The target is the H/ACA RNA-protein complex protein Gar1, with this sequence: MICLGKVSHLNTQNLAIVLAKEKVNKNTKIFDSEMKLVGRVVNIFGPVKQPYLAISANKGFRITRLVGREVYRK

We start from this antibody Fv, numbered sequentially along each chain: VH: QVQLVQSGAEVKKPGASVKVSCKAFGYTFTSLFMHWVRQAPGQGLEWVGWINALAGKTNYAQKFQGRVTMTRDTSISTAYMELSRLRSDDTAVYYCARPSPRPSGLAIWGQGTMVTVSS VL: DIQMTQSPSSVSASVGDRVTIACRASESIDDDLNWYQQRPGKAPQLLIYAATNLESGVPSRFSGSGSGTDFTLTINSLQPEDFATYYCQQDLTARFTFGGGTKLEIK

Folding the sequences together gives this model.
């Protein structure tokens, strides 16, 4: 598990926004601090060296619980 | 160079506790989980648990619930595993290991700490 | 928890042989399966991650295959340094589990 950064907010499409510490590919699985799969990267934007990630939550997961929390990849 | 350096061998009596340390070098300690894996003499690998070095949250294998405590000190990049109420079948080499920056797998292992429990 | 069953428990083979080692999960783990090599007296070393991906520095004679419940580690053209014990391990769930190991002896 590698920490990608903290969810700063939800955008207007209800996607969790993270300023990532590294480049991450679209469709990357995203986990919480307890190694629970919570969603996937659906969009990447901003600077190449420190991109913003837009994360869509898995069905049944309350994405609002991620705001202010660190997220991880395998 | 990325490296995990563990504390030295321990000899304990049944009923005692042991605390093994694992100091991390060459990477951001809080960026990755730390795992603990043990191996009894002549036996296979057994996962003990992990600690999230950033958040301090833990997860333990069921057989160790109530006897193991994993902690860390982020100021010195060190993880700890404490095992209490020791018994002779806790005799093992205890490894710390961290995942790769790649998607998965425990890529970096400490040298191991032999813990011997004998009367 | 997910149980991992390795077979065989041991195998003897000659240098140059092709060896396969099997690992089976008690339920689907997708491709979340890793392989480790452990030489006598040493810490384990990661060989294969995510079922099929070679870790950096691992010789190309090692390969992994499978998904779901059934996985295989293959060593093509066995070398003397491949004398070791091999472990599979699942990381789909928060609680990791290892297979029982396969000891490879070189004739």
């Amino acid at each position: 598990m590698i920490c990608l950064g903290k969810v700063s907010h939800l955008n207007t499409q209800n996607l969790a926004i993270v300023l990532a510490k590294e480049k991450v590919n679209k469709n990357t699985k995203i986990f919480d601090s307890e190694m629970k799969l919570v969603g996937r990267v659906v969009n990447i934007f901003g600077p190449v060296k420190q991109p913003y990630l837009a994360i869509s939550a898995n069905k049944g997961f309350r994405i609002t619980r991620l705001v202010g929390r660190e997220v991880y990849r395998k | 160079q990325v490296q995990l350096v563990q504390s030295g061998a321990e000899v304990k009596k049944p009923g005692a506790s042991v605390k093994v340390s694992c100091k991390a070098f060459g990477y951001t300690f809080t960026s990755l989980f730390m795992h603990w894996v043990r191996q009894a003499p002549g036996q296979g690998l057994e996962w003990v648990g992990w600690i999230n070095a950033l958040a301090g949250k833990t997860n333990y294998a069921q057989k160790f619930q109530g006897r193991v405590t994993m902690t860390r000190d982020t100021s010195i990049s060190t993880a700890y595993m404490e095992l209490s109420r020791l018994r002779s079948d806790d005799t093992a080499v205890y490894y710390c290991a961290r995942p790769s920056p790649r998607p998965s797998g425990l890529a970096i292992w400490g040298q191991g700490t032999m813990v011997t429990v004998s009367s | 928890d997910i149980q991992m069953t390795q077979s065989p428990s041991s195998v003897s083979a000659s240098v140059g042989d092709r060896v396969t080692i099997a690992c089976r999960a008690s339920e689907s783990i997708d491709d979340d399966l890793n392989w480790y090599q452990q030489r006598p007296g040493k810490a384990p070393q990661l060989l294969i991650y995510a079922a099929t991906n070679l870790e950096s520095g691992v010789p190309s004679r090692f390969s992994g295959s499978g998904s779901g419940t059934d996985f295989t580690l293959t060593i093509n053209s066995l070398q003397p340094e491949d004398f070791a014990t091999y472990y599979c391990q699942q990381d789909l769930t928060a609680r990791f589990t290892f297979g029982g190991g396969t000891k490879l002896e070189i004739k």

Every structure and every change in binding here is a computer prediction, and none is a laboratory measurement.

The first mutant has two substitutions, F to Y at heavy-chain position 33 and D to Y at light-chain position 32. The phenylalanine rests against Gar1's M1 and Y72, and the aspartate forms a salt bridge with Gar1's K74. The pair ranks worse, so the starting design remains the incumbent, our best so far. No reliable bound arrangement emerges. Losing the charge pair could hurt, as could adding a hydroxyl, and we cannot separate the two here.

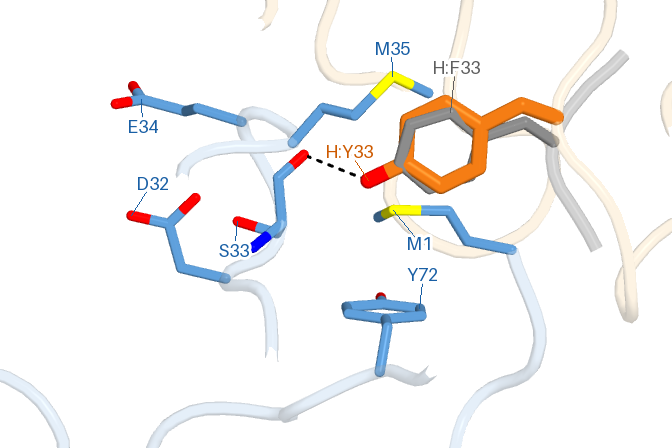
F to Y at heavy-chain position 33, with the old side chain gray, the new one orange, and Gar1 residues, including M1 and Y72, blue. Here and below, any dashes link polar atoms that lie close in one sampled model; only those that persist from model to model count as bonds in the text.

Next comes D to Y at light-chain position 30, in CDR-L1, where the aspartate just grazes Gar1's K29. This is predicted to weaken binding. The antibody's placement becomes uncertain, but a negative charge near that lysine may help even without close contact.

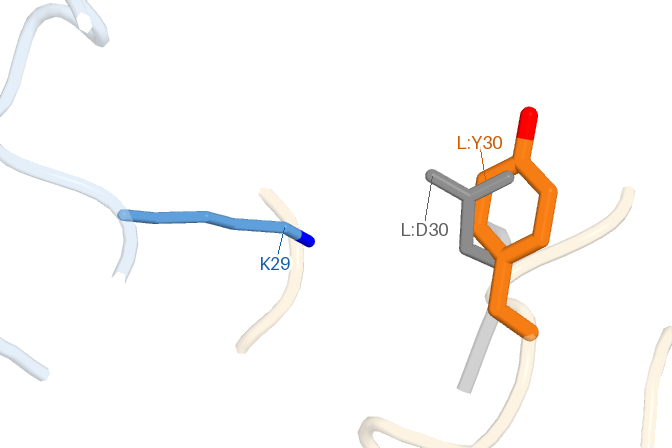
D to Y at light-chain position 30, beside Gar1's K29.

In CDR-H3, consider P to E at heavy-chain position 101. The proline's backbone makes a hydrogen bond to Gar1's R73. The ranking is essentially unchanged, and the incumbent stays. Glutamate keeps that bond and adds contact with Gar1's I2. A bond made through the backbone plausibly leaves some freedom in the side chain.

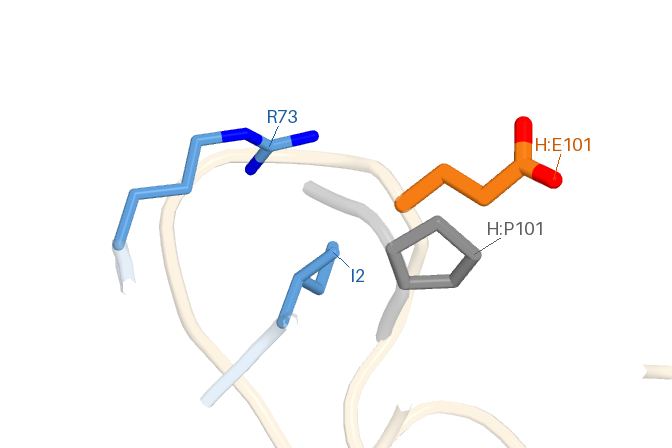
P to E at heavy-chain position 101, with Gar1's I2 and R73.

Now K to T at heavy-chain position 57 accompanies D to Y at light-chain position 30. The lysine hydrogen-bonds to Gar1's S33 and lies along S33 and E34, while the aspartate sits at the edge of Gar1's K29. The combination is computed to be unfavorable. There is no dependable structure to inspect, and since the light-chain substitution hurts by itself, we cannot blame the shorter threonine.

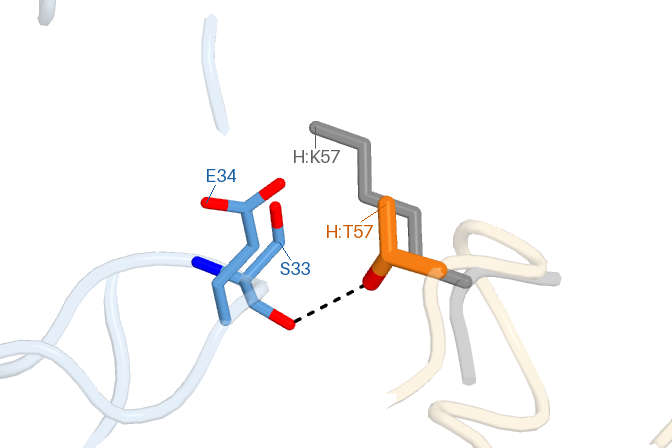
K to T at heavy-chain position 57, near Gar1's S33 and E34.

Turn to CDR-H1 and L to Y at heavy-chain position 32, where leucine leans on Gar1's I2. This is predicted to strengthen binding greatly, and the mutant becomes the incumbent. Tyrosine touches the same I2, so no new partner explains the gain. Perhaps its broad, rigid ring gives the branched isoleucine a better surface to lie against.

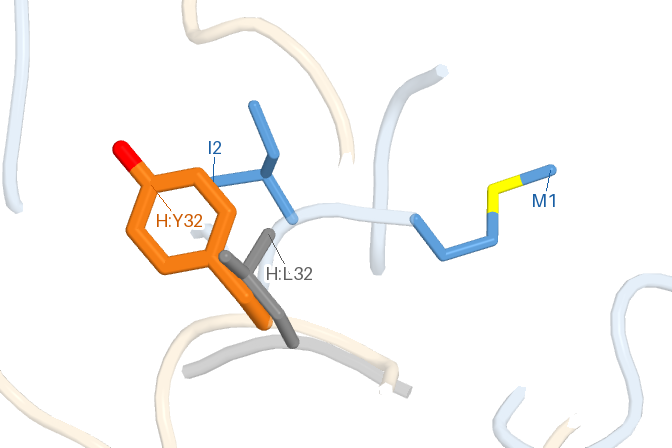
L to Y at heavy-chain position 32, with Gar1's M1 and I2.

With that tyrosine carried forward, we take F to Y at heavy-chain position 33 alone. The phenylalanine contacts Gar1's M1 and Y72 and shares a backbone-to-backbone hydrogen bond with M1. The mutant ranks far worse, and the complex can no longer be modelled with confidence. The only addition is a hydroxyl, which suggests that this spot lacks either the room or a polar partner for it.

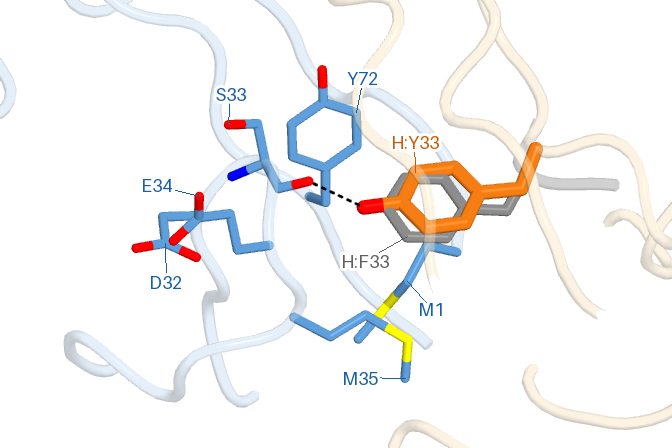
F to Y at heavy-chain position 33, among Gar1's M1, S33, M35 and Y72.

In the same loop, the next mutant combines T to A at heavy-chain position 30 with Y to M at heavy-chain position 32. The threonine skims Gar1's C3, and the tyrosine covers its I2. Together they are computed to be unfavorable. Alanine has no lasting contact, methionine still reaches I2, and heavy-chain S104 now meets Gar1's K74. The result fits a preference for a ring at position 32, though the alanine may share the cost.

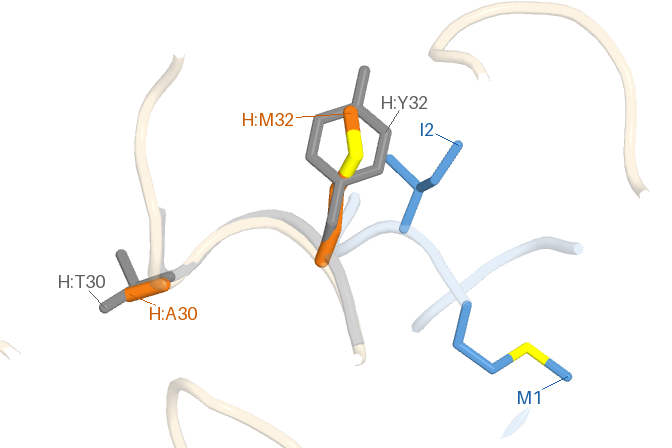
T to A at heavy-chain position 30 and Y to M at 32, with Gar1's M1 and I2.

What about R to Y at heavy-chain position 102? This CDR-H3 arginine only brushes Gar1's R73 and K74. The prediction is weaker binding. Yet tyrosine lies against Gar1's E22 and R73 and hydrogen-bonds to the backbone of its K23, while heavy-chain S104 gains contact with Gar1's K74. These added contacts do not explain the loss.

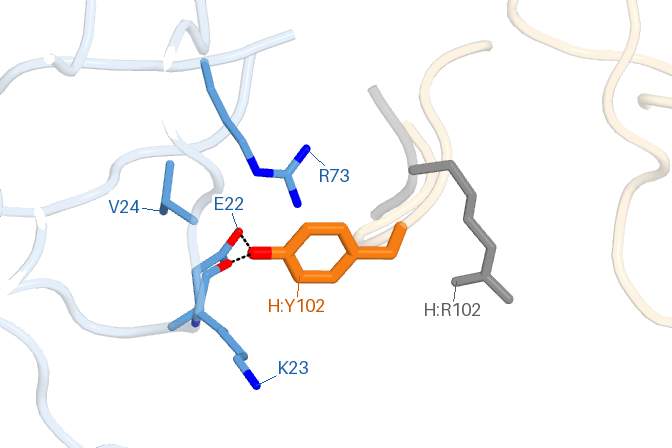
R to Y at heavy-chain position 102, with Gar1's E22, K23 and R73.

In CDR-L3 we have D to E at light-chain position 91. In the current incumbent, the aspartate has only marginal contact with Gar1's M35 and K74. The result is a near tie, and aspartate is retained. Glutamate hydrogen-bonds to K74 through its own backbone. With the charge preserved, the extra length seems to matter little.

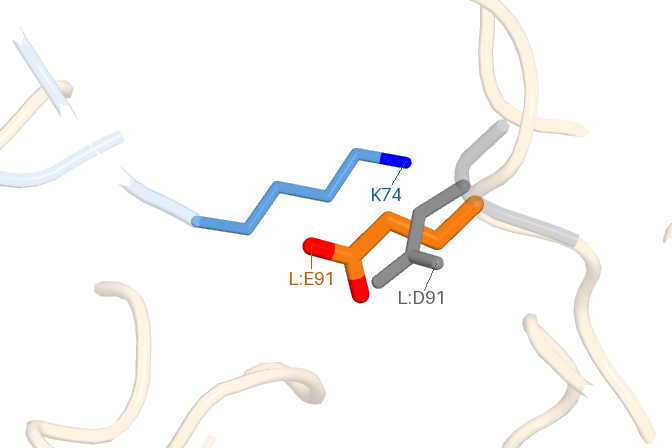
D to E at light-chain position 91, beside Gar1's K74.

Another mutant joins D to Y at light-chain position 30 with A to L at light-chain position 94. The aspartate is just within reach of Gar1's K29, and the alanine sits against its M35. Binding is predicted to weaken sharply, with no trustworthy placement of the antibody. Leucine may crowd M35, but the tyrosine is already unfavorable in the starting design, so leucine's share is unclear.

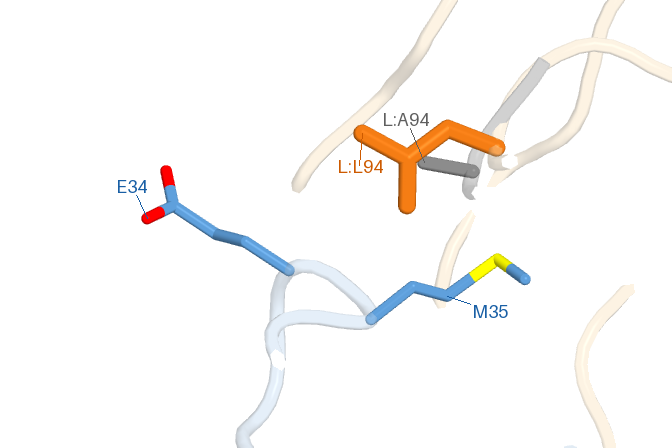
A to L at light-chain position 94, near Gar1's E34 and M35.

Back in CDR-H3, take S to E at heavy-chain position 104, where serine has no consistent contact with Gar1. This one ranks worse. Glutamate does form a hydrogen bond to the backbone of Gar1's M1, but that may not repay the cost of fitting in a larger side chain and stripping water from its charge.

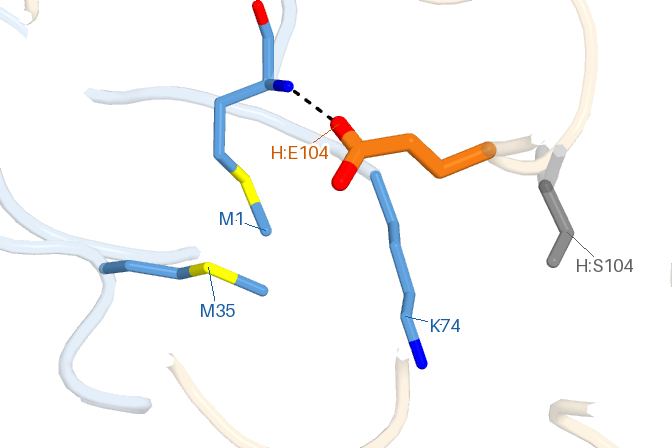
S to E at heavy-chain position 104, with Gar1's M1, M35 and K74.

Now Y to M at heavy-chain position 32 comes with L to V at heavy-chain position 54. The tyrosine contacts Gar1's I2, and the leucine, in CDR-H2, rests on its E70. This pair is computed to be strongly unfavorable. Both new residues keep those partners, and heavy-chain K57 even gains a salt bridge to Gar1's E34. Losing the ring and shortening the leucine may loosen the fit at both places, although neither effect is isolated.

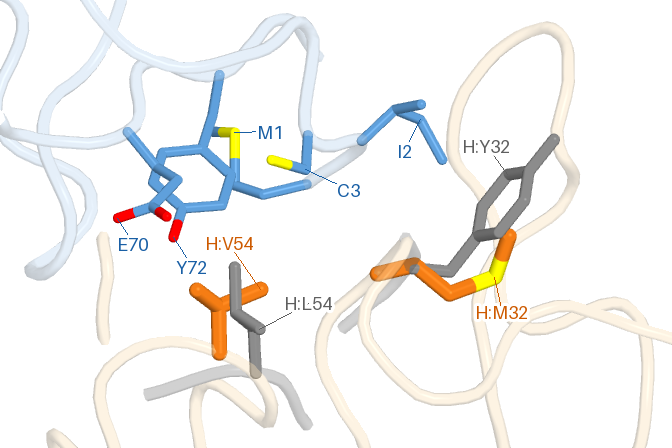
Y to M at heavy-chain position 32 and L to V at 54, with Gar1's I2, E70 and Y72.

The following mutant has R to L at heavy-chain position 102 and T to D at light-chain position 93. The arginine lightly touches Gar1's R73 and K74, as the threonine does its M35. It ranks worse than the incumbent. Leucine only grazes Gar1's I2 and R73, and aspartate stays at the fringe of M35, so the contacts offer no clear cause.

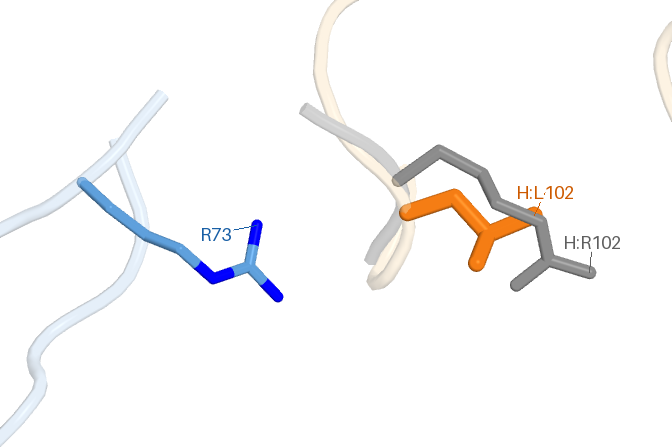
R to L at heavy-chain position 102, beside Gar1's R73.

In the same two loops, consider P to G at heavy-chain position 103 with L to Y at light-chain position 92. The proline has glancing contact with Gar1's R73 and K74, and the leucine with its K29 and K74. The combination is computed to be favorable, and both substitutions enter the new incumbent. Contacts remain faint, glycine's with Gar1's I2, R73 and K74 and tyrosine's with K74. Nearby, heavy-chain S104 rests on K74, and light-chain D30 forms a salt bridge with K29. Glycine's flexibility may let the loop settle, but either substitution could be responsible.

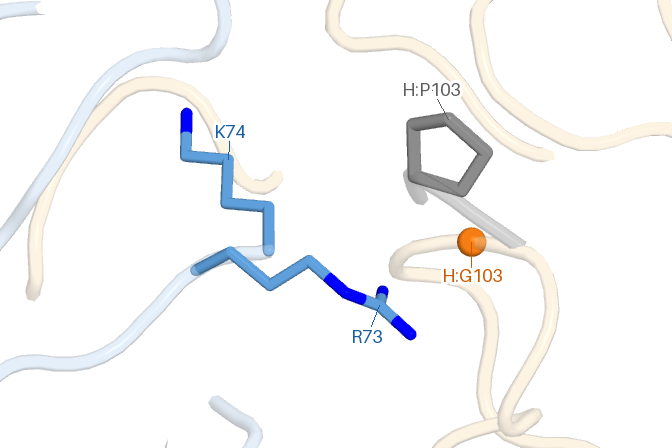
P to G at heavy-chain position 103, near Gar1's R73 and K74.

From this incumbent comes S to W at heavy-chain position 104, replacing the serine that now lies against Gar1's K74. Predicted binding is much weaker. Tryptophan reaches Gar1's M1, F31, M35 and K74, heavy-chain F33 gains contact with M35, and light-chain D91 gains a salt bridge to K74. However, heavy-chain F33 loses its backbone bond with M1, and heavy-chain N52 no longer presses against Gar1's Y72. The bulky ring probably makes its contacts by displacing more valuable ones.

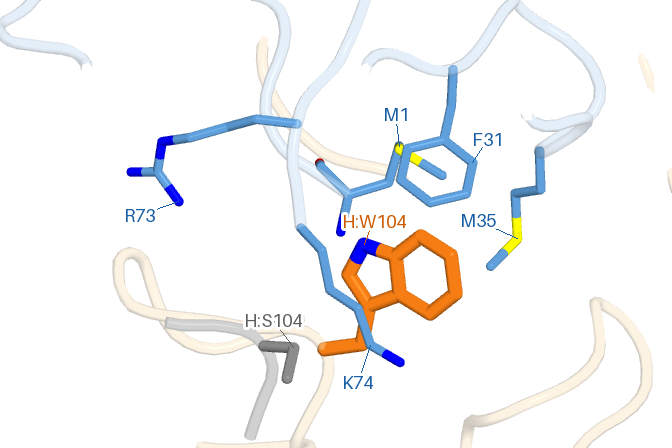
S to W at heavy-chain position 104, among Gar1's M1, F31, M35 and K74.

Next we pair Y to D at heavy-chain position 32 with N to D at heavy-chain position 52. The tyrosine lies on Gar1's I2. The asparagine hydrogen-bonds to the backbone of Gar1's S33 and to its Y72, against which it also rests. The mutant ranks far worse, and its binding geometry is unresolved. Aspartate is a poor companion for isoleucine and lacks asparagine's hydrogen-bond donor, so both substitutions are plausible causes.

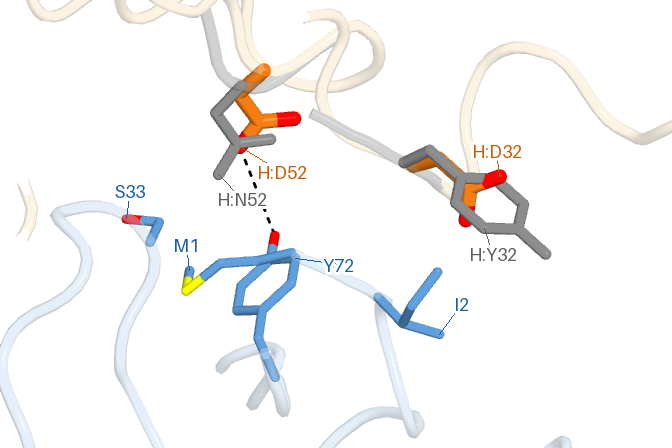
Y to D at heavy-chain position 32 and N to D at 52, with Gar1's I2, S33 and Y72.

Take G to E at heavy-chain position 103, where glycine skirts Gar1's I2, R73 and K74. This is computed to be highly unfavorable. Glutamate has the same faint contacts and forms no salt bridge with either basic residue, although the backbone of heavy-chain R102 gains a hydrogen bond to R73. The contacts leave the drop unexplained. Possibly the loop needs a turn that glycine or proline supports better.

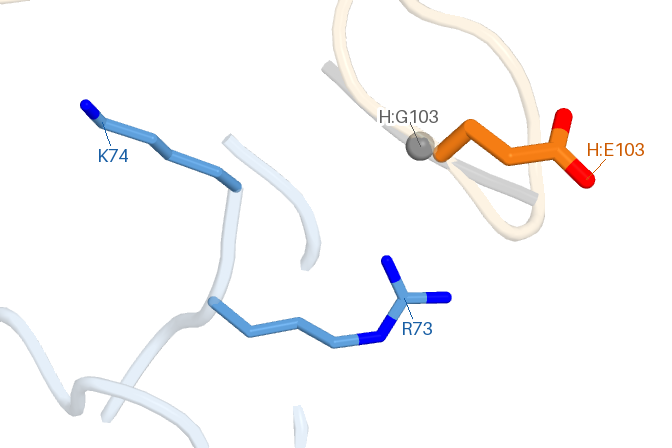
G to E at heavy-chain position 103, beside Gar1's R73 and K74.

Now P to Q at heavy-chain position 101 joins G to E at heavy-chain position 103. The proline's backbone bonds to Gar1's R73, and the glycine brushes its I2, R73 and K74. The pair is predicted to weaken binding substantially. Glutamine keeps the backbone bond and both touches and hydrogen-bonds to Gar1's E22, while glutamate stays peripheral. The glutamate alone could account for the loss, and glutamine does not rescue it.

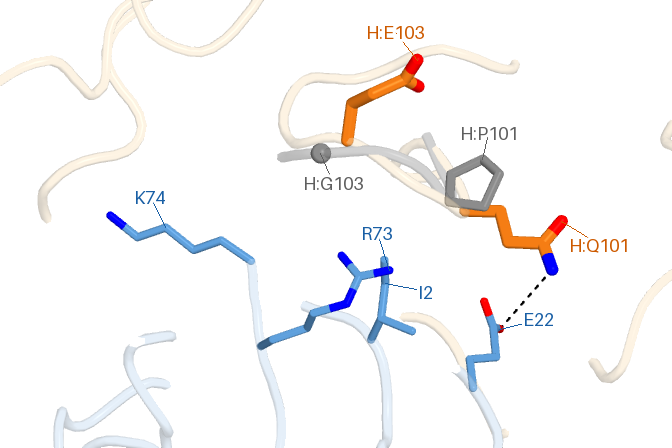
P to Q at heavy-chain position 101 and G to E at 103, with Gar1's I2, E22, R73 and K74.

The best design overall carries L to Y at heavy-chain position 32, P to G at heavy-chain position 103 and L to Y at light-chain position 92. It ranks far better than the start, and its interface is modelled with confidence.

Here is its sequence: VH: QVQLVQSGAEVKKPGASVKVSCKAFGYTFTSYFMHWVRQAPGQGLEWVGWINALAGKTNYAQKFQGRVTMTRDTSISTAYMELSRLRSDDTAVYYCARPSPRGSGLAIWGQGTMVTVSS VL: DIQMTQSPSSVSASVGDRVTIACRASESIDDDLNWYQQRPGKAPQLLIYAATNLESGVPSRFSGSGSGTDFTLTINSLQPEDFATYYCQQDYTARFTFGGGTKLEIK

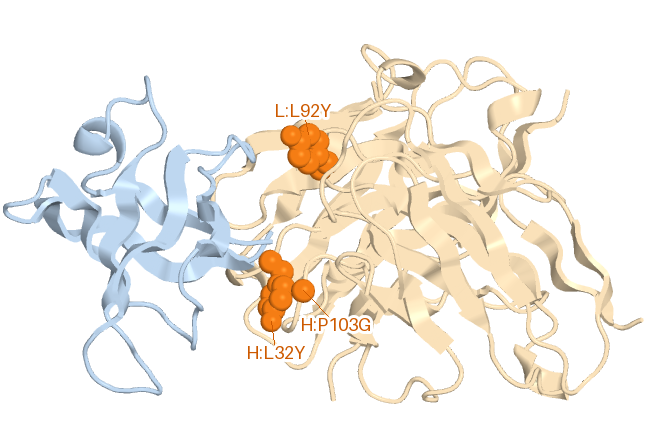
The whole final complex, with Gar1 pale blue, the antibody pale orange, and side chains that differ from the start as orange spheres.

So what does Gar1 want from a binder? The predictions favor a CDR-H1 that lies along the target's first residues, with heavy-chain S31 and F33 bonded backbone to backbone with Gar1's C3 and M1. The clearest preferences are tyrosine at heavy-chain position 32, against Gar1's I2, and phenylalanine at heavy-chain position 33, against its M1 and Y72. Beside them, the best model keeps the heavy-chain N52 amide for Gar1's S33 and Y72, and heavy-chain L54 for its E70. Nonpolar heavy-chain W50 and light-chain A94 and F96 surround Gar1's M35. None of these supporting residues is tested alone.

On the light chain, the predictions favor keeping acidic residues at positions 30, 32 and 91, facing Gar1's K29 and K74, with either acid acceptable at 91. In the heavy chain's CDR-H3, they accept proline or glutamate at 101 and prefer arginine at 102, a small serine at 104, and glycine at 103 together with light-chain Y92. They argue against a hydroxyl on heavy-chain F33, tyrosine at light-chain position 30, glutamate at heavy-chain position 103 or 104, and large rings at heavy-chain position 102 or 104, even when those rings touch more of the target.